The starting design was a 123-residue nanobody (VHH) against the antitoxin StbD, and it had no convincing modelled position on that target. All structures and changes in binding described here were computed, and none was measured at the bench.

Target sequence: MANSFTARRQASLDQAERTGRANYHVAVSSRRTSSGTVPTLKVTRLSDERVIYPFQGHADMPFFENAQAAEDYAQAYGLQLVDGDIAVPE

Starting nanobody: QVQLQESGGGLVQPGGSLRLSCAASGFTSSIEIMNWVRQAPGEGREWVSSILLDGGKTYYADSVKGRFTIARDNVKNTLYLLMDSLKSDDTAVYYCARPGYSRYSGRNWFDSWGQGTQVTVSS

Modelled complex:
């Protein structure tokens, strides 16, 4: 019993190391405004709980016609941020 | 470090057309989004267009929809903005940009915006 719990924990850690992306949480959503639908995004690095996004000086999010377009943008941006952090970690 | 160089701007009459180019180099990670952004004198930055490199979906601000086309040359890693039916309100410095992350990208990403290319539409 104890060994299976330890083995699951070790496998989870191995997977995070192999993929790199599993070390991150990308939360995407959107918000309707009078100017359109704006994406919302939070990217967290799980190993040290560092917030990768938002960050000081980030670009403004564009306005989109609907929630799907906004969330597609936020998802793509979140992946870009994750891959960037994997390549050049803070 | 990432370097972006815009070109193709100029002086054009209302109703005219231009093609802006953005050459990109120095990337250390994959690029999922590229943007065109513009800034008119005395105004803040205005988002113009985006392209999602995965799948090639494109998005446009309402002010340019139907007149501007964002495109990418996959072979040359070059981003374009084809601008048709230009109006005086389109006068601005145009930048291509990749959004980044602040602590490291604040130095490199802040420099990811080139010097821009001036578009002037005048009668």
């Amino acid at each position: 019993m104890a060994n299976s719990f330890t083995a699951r924990r070790q496998a989870s850690l191995d997977q995070a190391e192999r993929t790199g992306r599993a070390n991150y949480h990308v939360a995407v959503s959107s918000r309707r405004t009078s100017s359109g639908t704006v994406p919302t995004l939070k990217v967290t690095r799980l190993s040290d709980e560092r917030v990768i996004y938002p960050f000081q000086g980030h670009a403004d999010m564009p306005f989109f016609e609907n929630a799907q377009a906004a969330e597609d943008y936020a998802q793509a941006y979140g992946l870009q941020l994750v891959d960037g952090d994997i390549a050049v970690p803070e | 470090q990432v370097q972006l160089q815009e070109s193709g701007g100029g002086l054009v009459q209302p109703g005219g057309s231009l093609r802006l180019s953005c050459a990109a180099s120095g990337f250390t990670s994959s690029i999922e989004i590229m943007n065109w952004v513009r800034q008119a004198p005395g105004e803040g930055r205005e988002w113009v267009s985006s392209i999602l490199l995965d799948g090639g979906k494109t998005y446009y601000a309402d002010s340019v929809k139907g007149r501007f086309t964002i495109a990418r040359d996959n072979v040359k890693n070059t981003l374009y903005l084809l601008m048709d039916s230009l109006k005086s309100d389109d006068t601005a410095v145009y930048y291509c940009a990749r959004p980044g992350y602040s602590r490291y990208s604040g130095r490199n990403w802040f420099d990811s915006w080139g010097q821009g290319t001036q578009v002037t539409v005048s009668s």

Residues are numbered sequentially along each chain, without an antibody numbering scheme.

Step 1 made p.Gly100Pro and p.Asn108Gly in CDR3: a better predicted binder. The nanobody settled into a defined position, with the backbone of Pro100 hydrogen-bonded to target Tyr77 and Gly108 grazing target Gly57, His58 and Ala59. Proline stiffens a loop and glycine permits a close approach, so either could have helped. Both were carried forward as the working design.

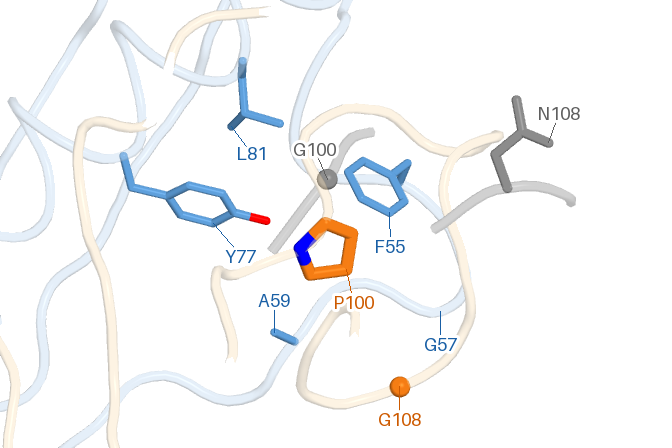
Mutations p.Gly100Pro and p.Asn108Gly, with old side chains in gray, new ones in orange, and target residues including Gly57, Ala59 and Tyr77 in blue. The close-ups each come from a single predicted structure, whose polar contacts are dashed; the discussion ignores those that don't recur across predictions.

Step 2 paired p.Glu32Pro in CDR1 with p.Tyr101Pro in CDR3, and the expectation was weaker binding. Binder Glu32 had formed a salt bridge with target Arg21, lain against target Ala76, Leu79 and Gln80, and made a backbone hydrogen bond to that glutamine. Binder Tyr101 had rested on target Gly84. The variant could not be placed reliably, and neither proline could be singled out.

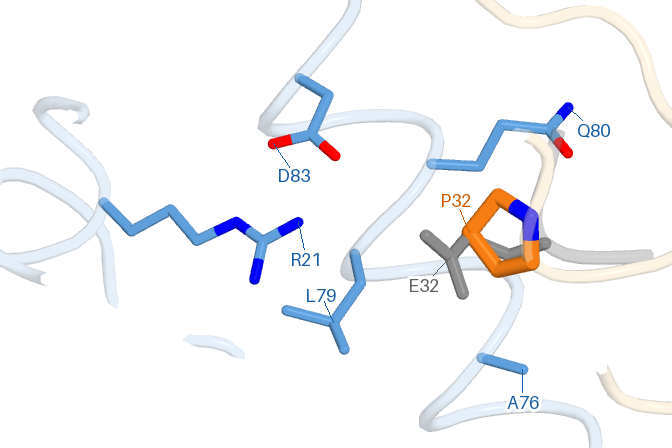
Mutation p.Glu32Pro beside target Arg21, Ala76, Leu79, Gln80 and Asp83.

In step 3, after p.Ile31Gln in CDR1 and p.Leu52Arg in CDR2, modelled binding moved far below that of the working design. Binder Ile31 had only brushed target Gln80, whereas Leu52 had packed against target Asp72, Tyr73 and Ala76. A long, charged arginine on that helical patch seemed the likelier reason that no dependable complex emerged.

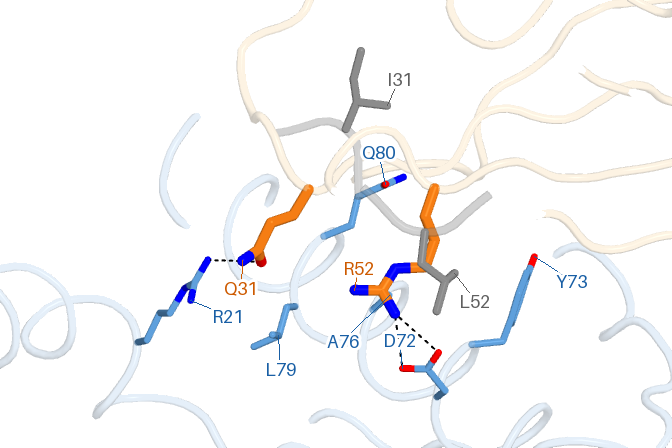
Mutations p.Leu52Arg and p.Ile31Gln near target Asp72, Tyr73, Ala76 and Gln80.

When step 4 introduced p.Glu32Asn and p.Tyr101Ile, predicted binding was weakened. The neutral Asn32 held on to target Gln80 but lost the Arg21 salt bridge and the packing against Ala76 and Leu79, while binder Ile101 found no steady partner. Binder Pro100 gained contact with target Ala59, but binder Ser30 lost its hydrogen bond to target Asp83.

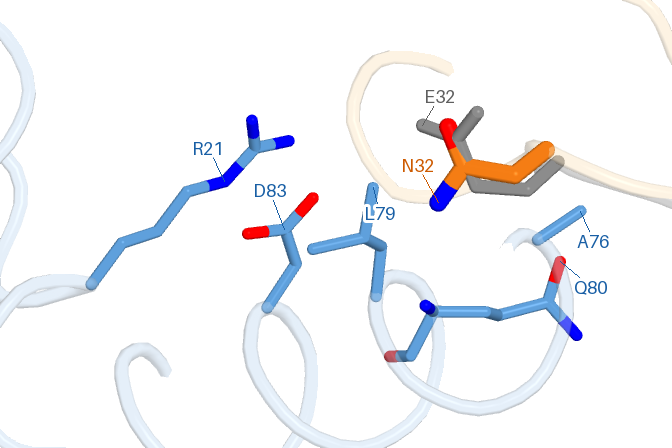
Mutation p.Glu32Asn with target Arg21, Ala76, Leu79 and Gln80.

Step 5 tried p.Tyr101Phe and p.Gly108Asn: probably a worse binder, as modelled. Phe101 still rested on target Gly84, so that contact did not need the hydroxyl, but Asn108 had no steady hold on the target loop. Binder Tyr59 and Trp109 lost contacts with target Asp72 and Asp60, respectively, perhaps outweighing the relief of a repulsion between binder Asp62 and target Glu65.

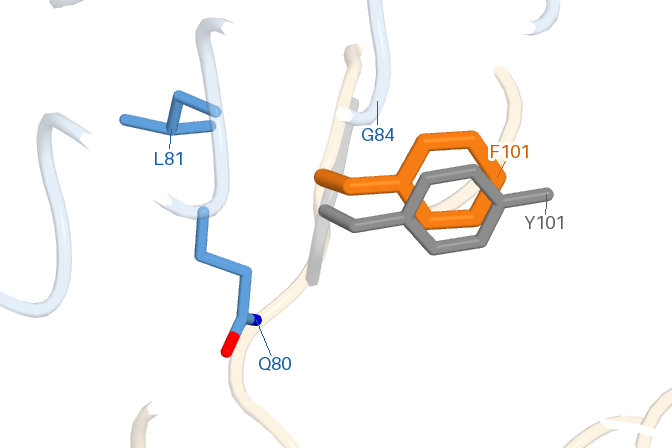
Mutation p.Tyr101Phe near target Gln80, Leu81 and Gly84.

For step 6, the forecast was that p.Glu32Lys with p.Pro99Phe greatly weakened binding. Lysine put a positive charge where glutamate had paired with target Arg21. In CDR3, a bulky ring replaced a proline that had packed against target Tyr77 and bonded through its backbone to target Gln80. Either could explain why the variant had no clear placement.

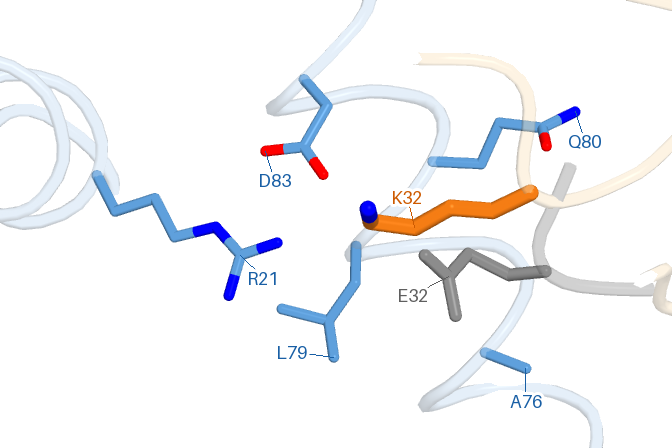
Mutation p.Glu32Lys with target Arg21, Gln80 and Asp83.

With p.Glu32Asp alone in step 7, computed binding moved downward, and the nanobody's position became uncertain. Aspartate kept the charge but was one methylene shorter. This suggested that charge was insufficient without the length to reach target Arg21 and lie along the helix.

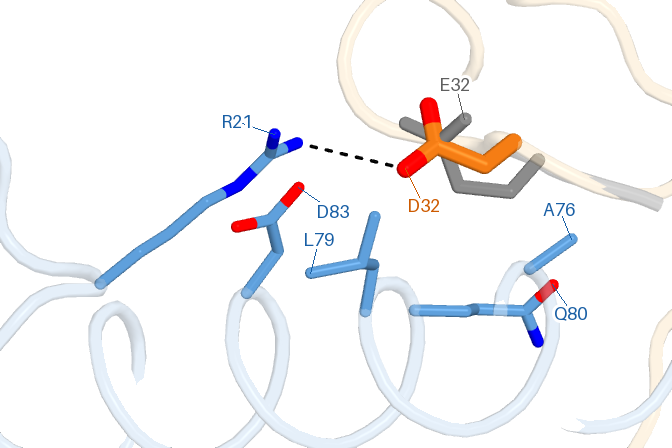
Mutation p.Glu32Asp among target Arg21, Ala76, Leu79 and Asp83.

When p.Glu32Tyr and p.Pro100Gly were introduced in step 8, predicted binding was essentially unchanged. Tyr32 kept the helix contacts and hydrogen-bonded to target Arg21 and Asp83, the latter an unfavorable neighbor for glutamate. Gly100 retained the backbone bond to target Tyr77. However, binder Ser30 lost its bond to Asp83, and binder Trp109 left target Asp60 and Pro62. Gains and losses may have cancelled, and neither mutation was kept.

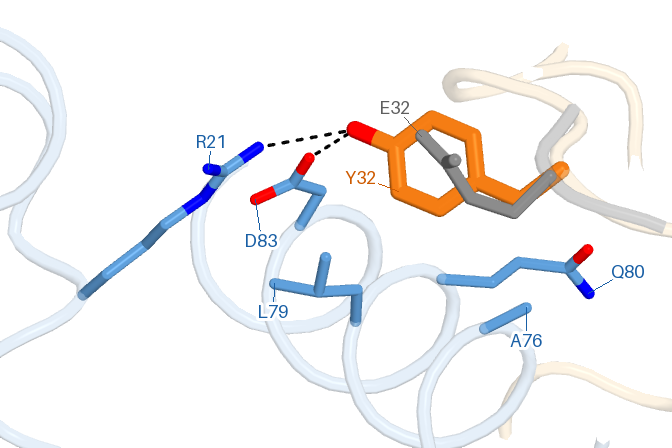
Mutation p.Glu32Tyr beside target Arg21, Gln80 and Asp83.

Step 9 was p.Gly108Asp: a worse predicted binder. Of the three target loop residues that glycine had grazed, aspartate reached only Ala59. Binder Trp109 gained target Met61, but binder Ser30 again lost its bond to target Asp83. This part of CDR3 may have needed glycine's small size or backbone freedom.

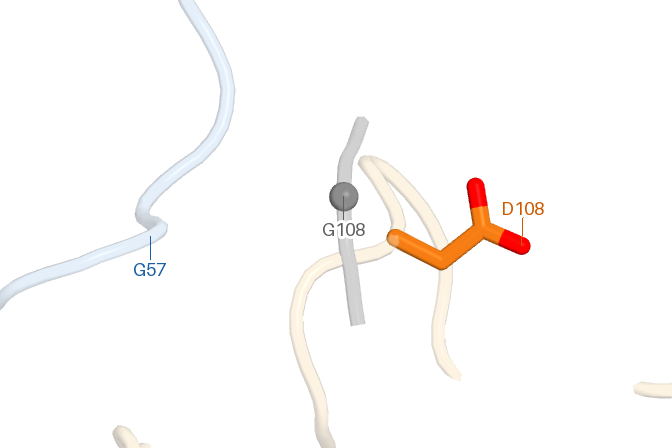
Mutation p.Gly108Asp near target Gly57.

Step 10 combined p.Glu32Pro with p.Tyr104Arg and was expected to weaken binding. In CDR3, Tyr104 had leaned on target Glu90, a plausible partner for arginine, but there was no trustworthy structure to show such a pairing. Proline at binder position 32 removed both the acid and the backbone NH, making it a suspect, although it was never tested alone.

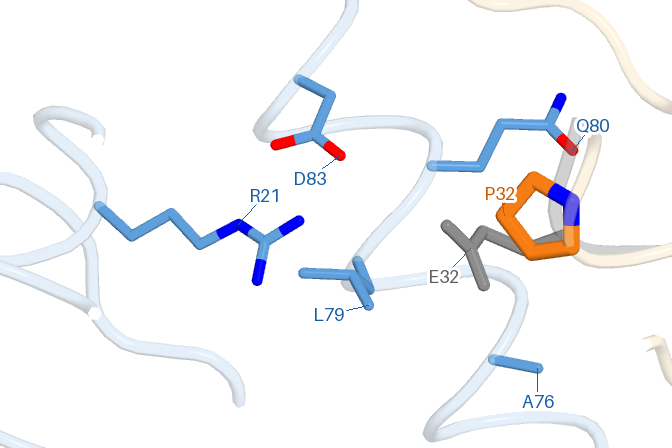
Mutation p.Glu32Pro among target Arg21, Leu79 and Gln80.

After p.Tyr101Ile alone in step 11, modelled binding moved upward. The branched aliphatic side chain touched target Gln80 as well as Gly84, apparently fitting the helix better than the ring. Binder Arg98 also gained target Gln80, and binder Pro100 reached target Ala59, although binder Tyr59 lost its bond to target Asp72 and binder Tyr104 left target Glu90. Ile101 joined the working design, and the result pointed to Asn32 as the liability in step 4.

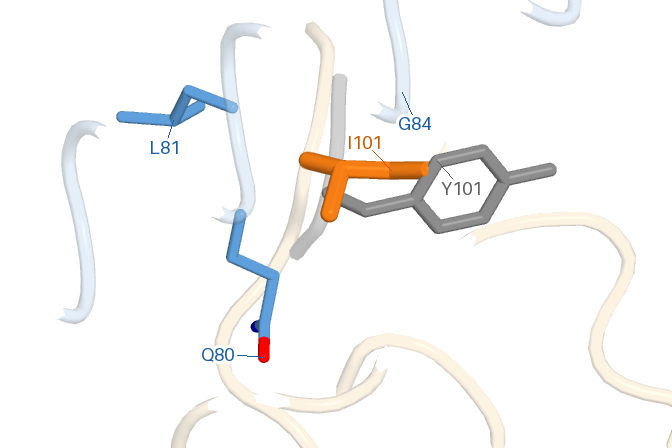
Mutation p.Tyr101Ile beside target Gln80, Leu81 and Gly84.

When step 12 added p.Ser30Pro and p.Pro99Thr, predicted binding was greatly weakened, and no credible complex remained. Proline could not supply the hydrogen bond that Ser30 in CDR1 had made to target Asp83, while threonine replaced the rigid ring lying against target Tyr77. Their separate costs were unknown.

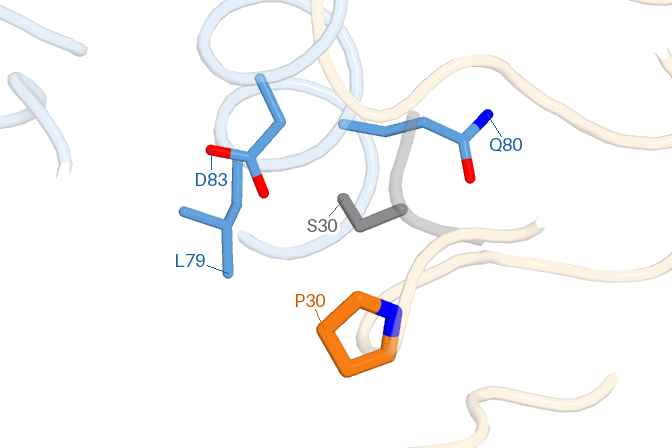
Mutation p.Ser30Pro, laid onto the earlier design's pose, near target Leu79, Gln80 and Asp83.

Step 13 tested p.Glu32Tyr by itself: a worse binder in the prediction. Tyrosine again hydrogen-bonded to target Arg21 and Asp83 and preserved the helix packing, while the glutamate in this working design showed no salt bridge. The contacts therefore did not explain the decline.

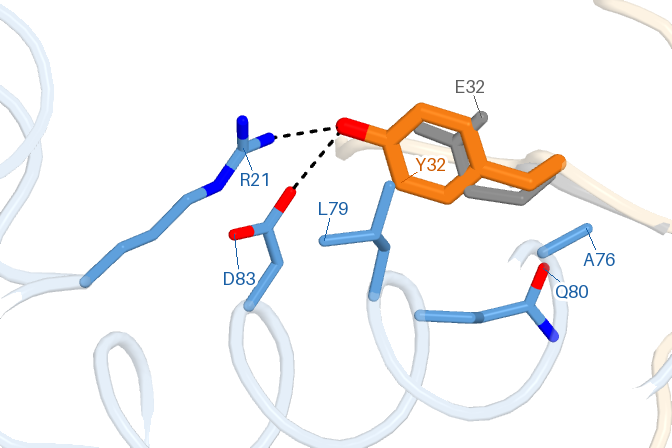
Mutation p.Glu32Tyr with target Arg21, Ala76, Leu79, Gln80 and Asp83.

The estimate for step 14 was that p.Ser29Asn with p.Gly108Ser weakened binding sharply. In CDR1, Ser29 had sat against target Asp83, whereas asparagine only skimmed target Ala87. Ser108 lost glycine's light contacts with target Gly57 and Ala59. That fitted a preference for glycine, though either mutation could have driven the loss.

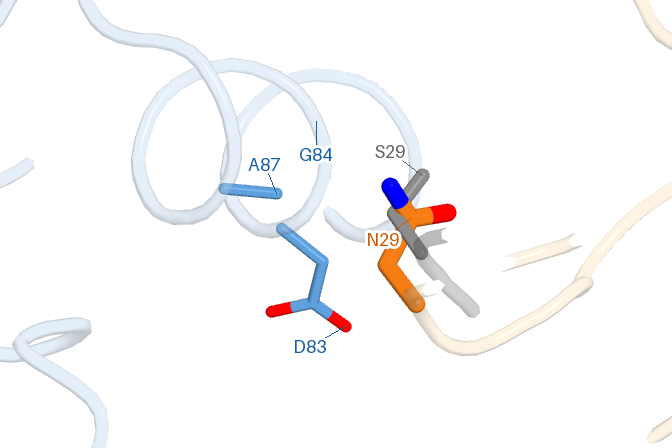
Mutation p.Ser29Asn near target Asp83, Gly84 and Ala87.

In step 15, after p.Ile33Val in CDR1 and p.Gly55Ser in CDR2, computed binding moved far upward. Val33 kept isoleucine's packing against target Tyr73, Ala76 and Tyr77 and its backbone bond to Gln80, while binder position 55 had no steady target contact before or after. The gains lay elsewhere: binder Cys22 and Ala24 met target Phe5, and the backbone of binder Phe27 bonded to target Asn3. One or both mutations may have indirectly helped accommodate the target's N-terminal tail. Both entered the working design.

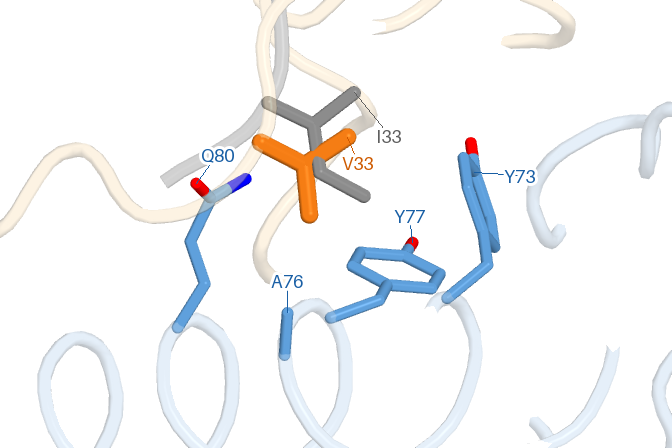
Mutation p.Ile33Val with target Tyr73, Ala76, Tyr77 and Gln80.

When p.Asn35Ser was introduced into CDR1 in step 16, predicted binding was much weakened. Asn35 had hydrogen-bonded to target Tyr73, and serine, presumably too short, made no lasting contact. The newly gained contacts with target Asn3 and Phe5 also disappeared, suggesting that this bond supported the wider arrangement.

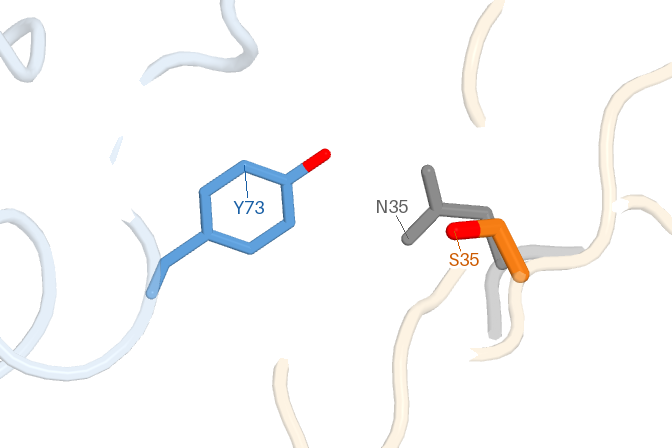
Mutation p.Asn35Ser beside target Tyr73.

Step 17 made p.Val33Ile and p.Gly108Asn: a far worse predicted binder. Ile33 kept the local helix contacts, but Asn108 lost a backbone-to-backbone hydrogen bond that glycine had by then formed with target Asp60. The nanobody shifted and shed the tail contacts gained in step 15. The two reversions could not be weighed separately.

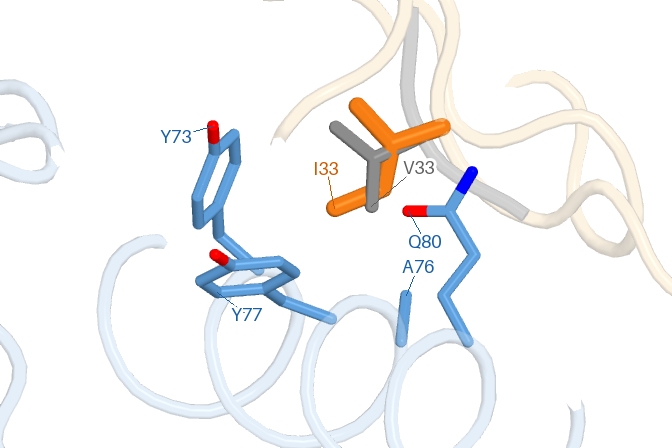
Mutation p.Val33Ile near target Tyr73, Ala76, Tyr77 and Gln80.

The best design overall was the one from step 15, carrying p.Ile33Val, p.Gly55Ser, p.Gly100Pro, p.Tyr101Ile and p.Asn108Gly. It had a confidently modelled interface and was predicted to bind far better than the start.

Final nanobody: QVQLQESGGGLVQPGGSLRLSCAASGFTSSIEVMNWVRQAPGEGREWVSSILLDSGKTYYADSVKGRFTIARDNVKNTLYLLMDSLKSDDTAVYYCARPPISRYSGRGWFDSWGQGTQVTVSS

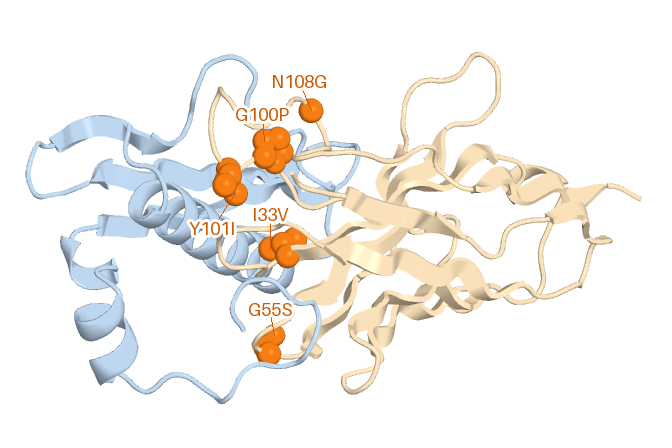
The whole final complex, with the target in pale blue, the binder in pale orange, and side chains that differ from the start as orange spheres.

The predictions favored a binder that covered the target helix from Asp72 to Gly84 with compact nonpolar side chains: Val33, Leu52, Pro99 and Ile101. Backbone hydrogen bonds tied binder positions 32, 33 and 99 to target Gln80, and Pro100 to target Tyr77. Polar residues with sufficient reach bordered this patch, notably binder Asn35 for target Tyr73 and binder Glu32, which finally formed salt bridges with target Arg8 and Arg21. Binder Ser30 supplied a hydrogen bond to target Asp83.

Beside the helix, the predictions favored glycine at binder position 108, with Trp109 lying against target Asp60 to Pro62. Binder Lys57, Lys65 and Arg103 paired with target Asp72, Glu65 and Glu90, respectively, but were never varied. The best model also set target Phe5 against binder Cys22, Ala24, Met34 and Leu79, a feature that deserved caution because those positions are normally buried within a nanobody.

Single mutations argued against aspartate or tyrosine at binder position 32, serine at 35 and aspartate at 108, and for isoleucine over tyrosine at 101. On the weaker evidence of paired mutations, the predictions also favored avoiding proline at 30 or 32, positive charge at 32 or 52, replacement of Pro99, and asparagine or serine at 108.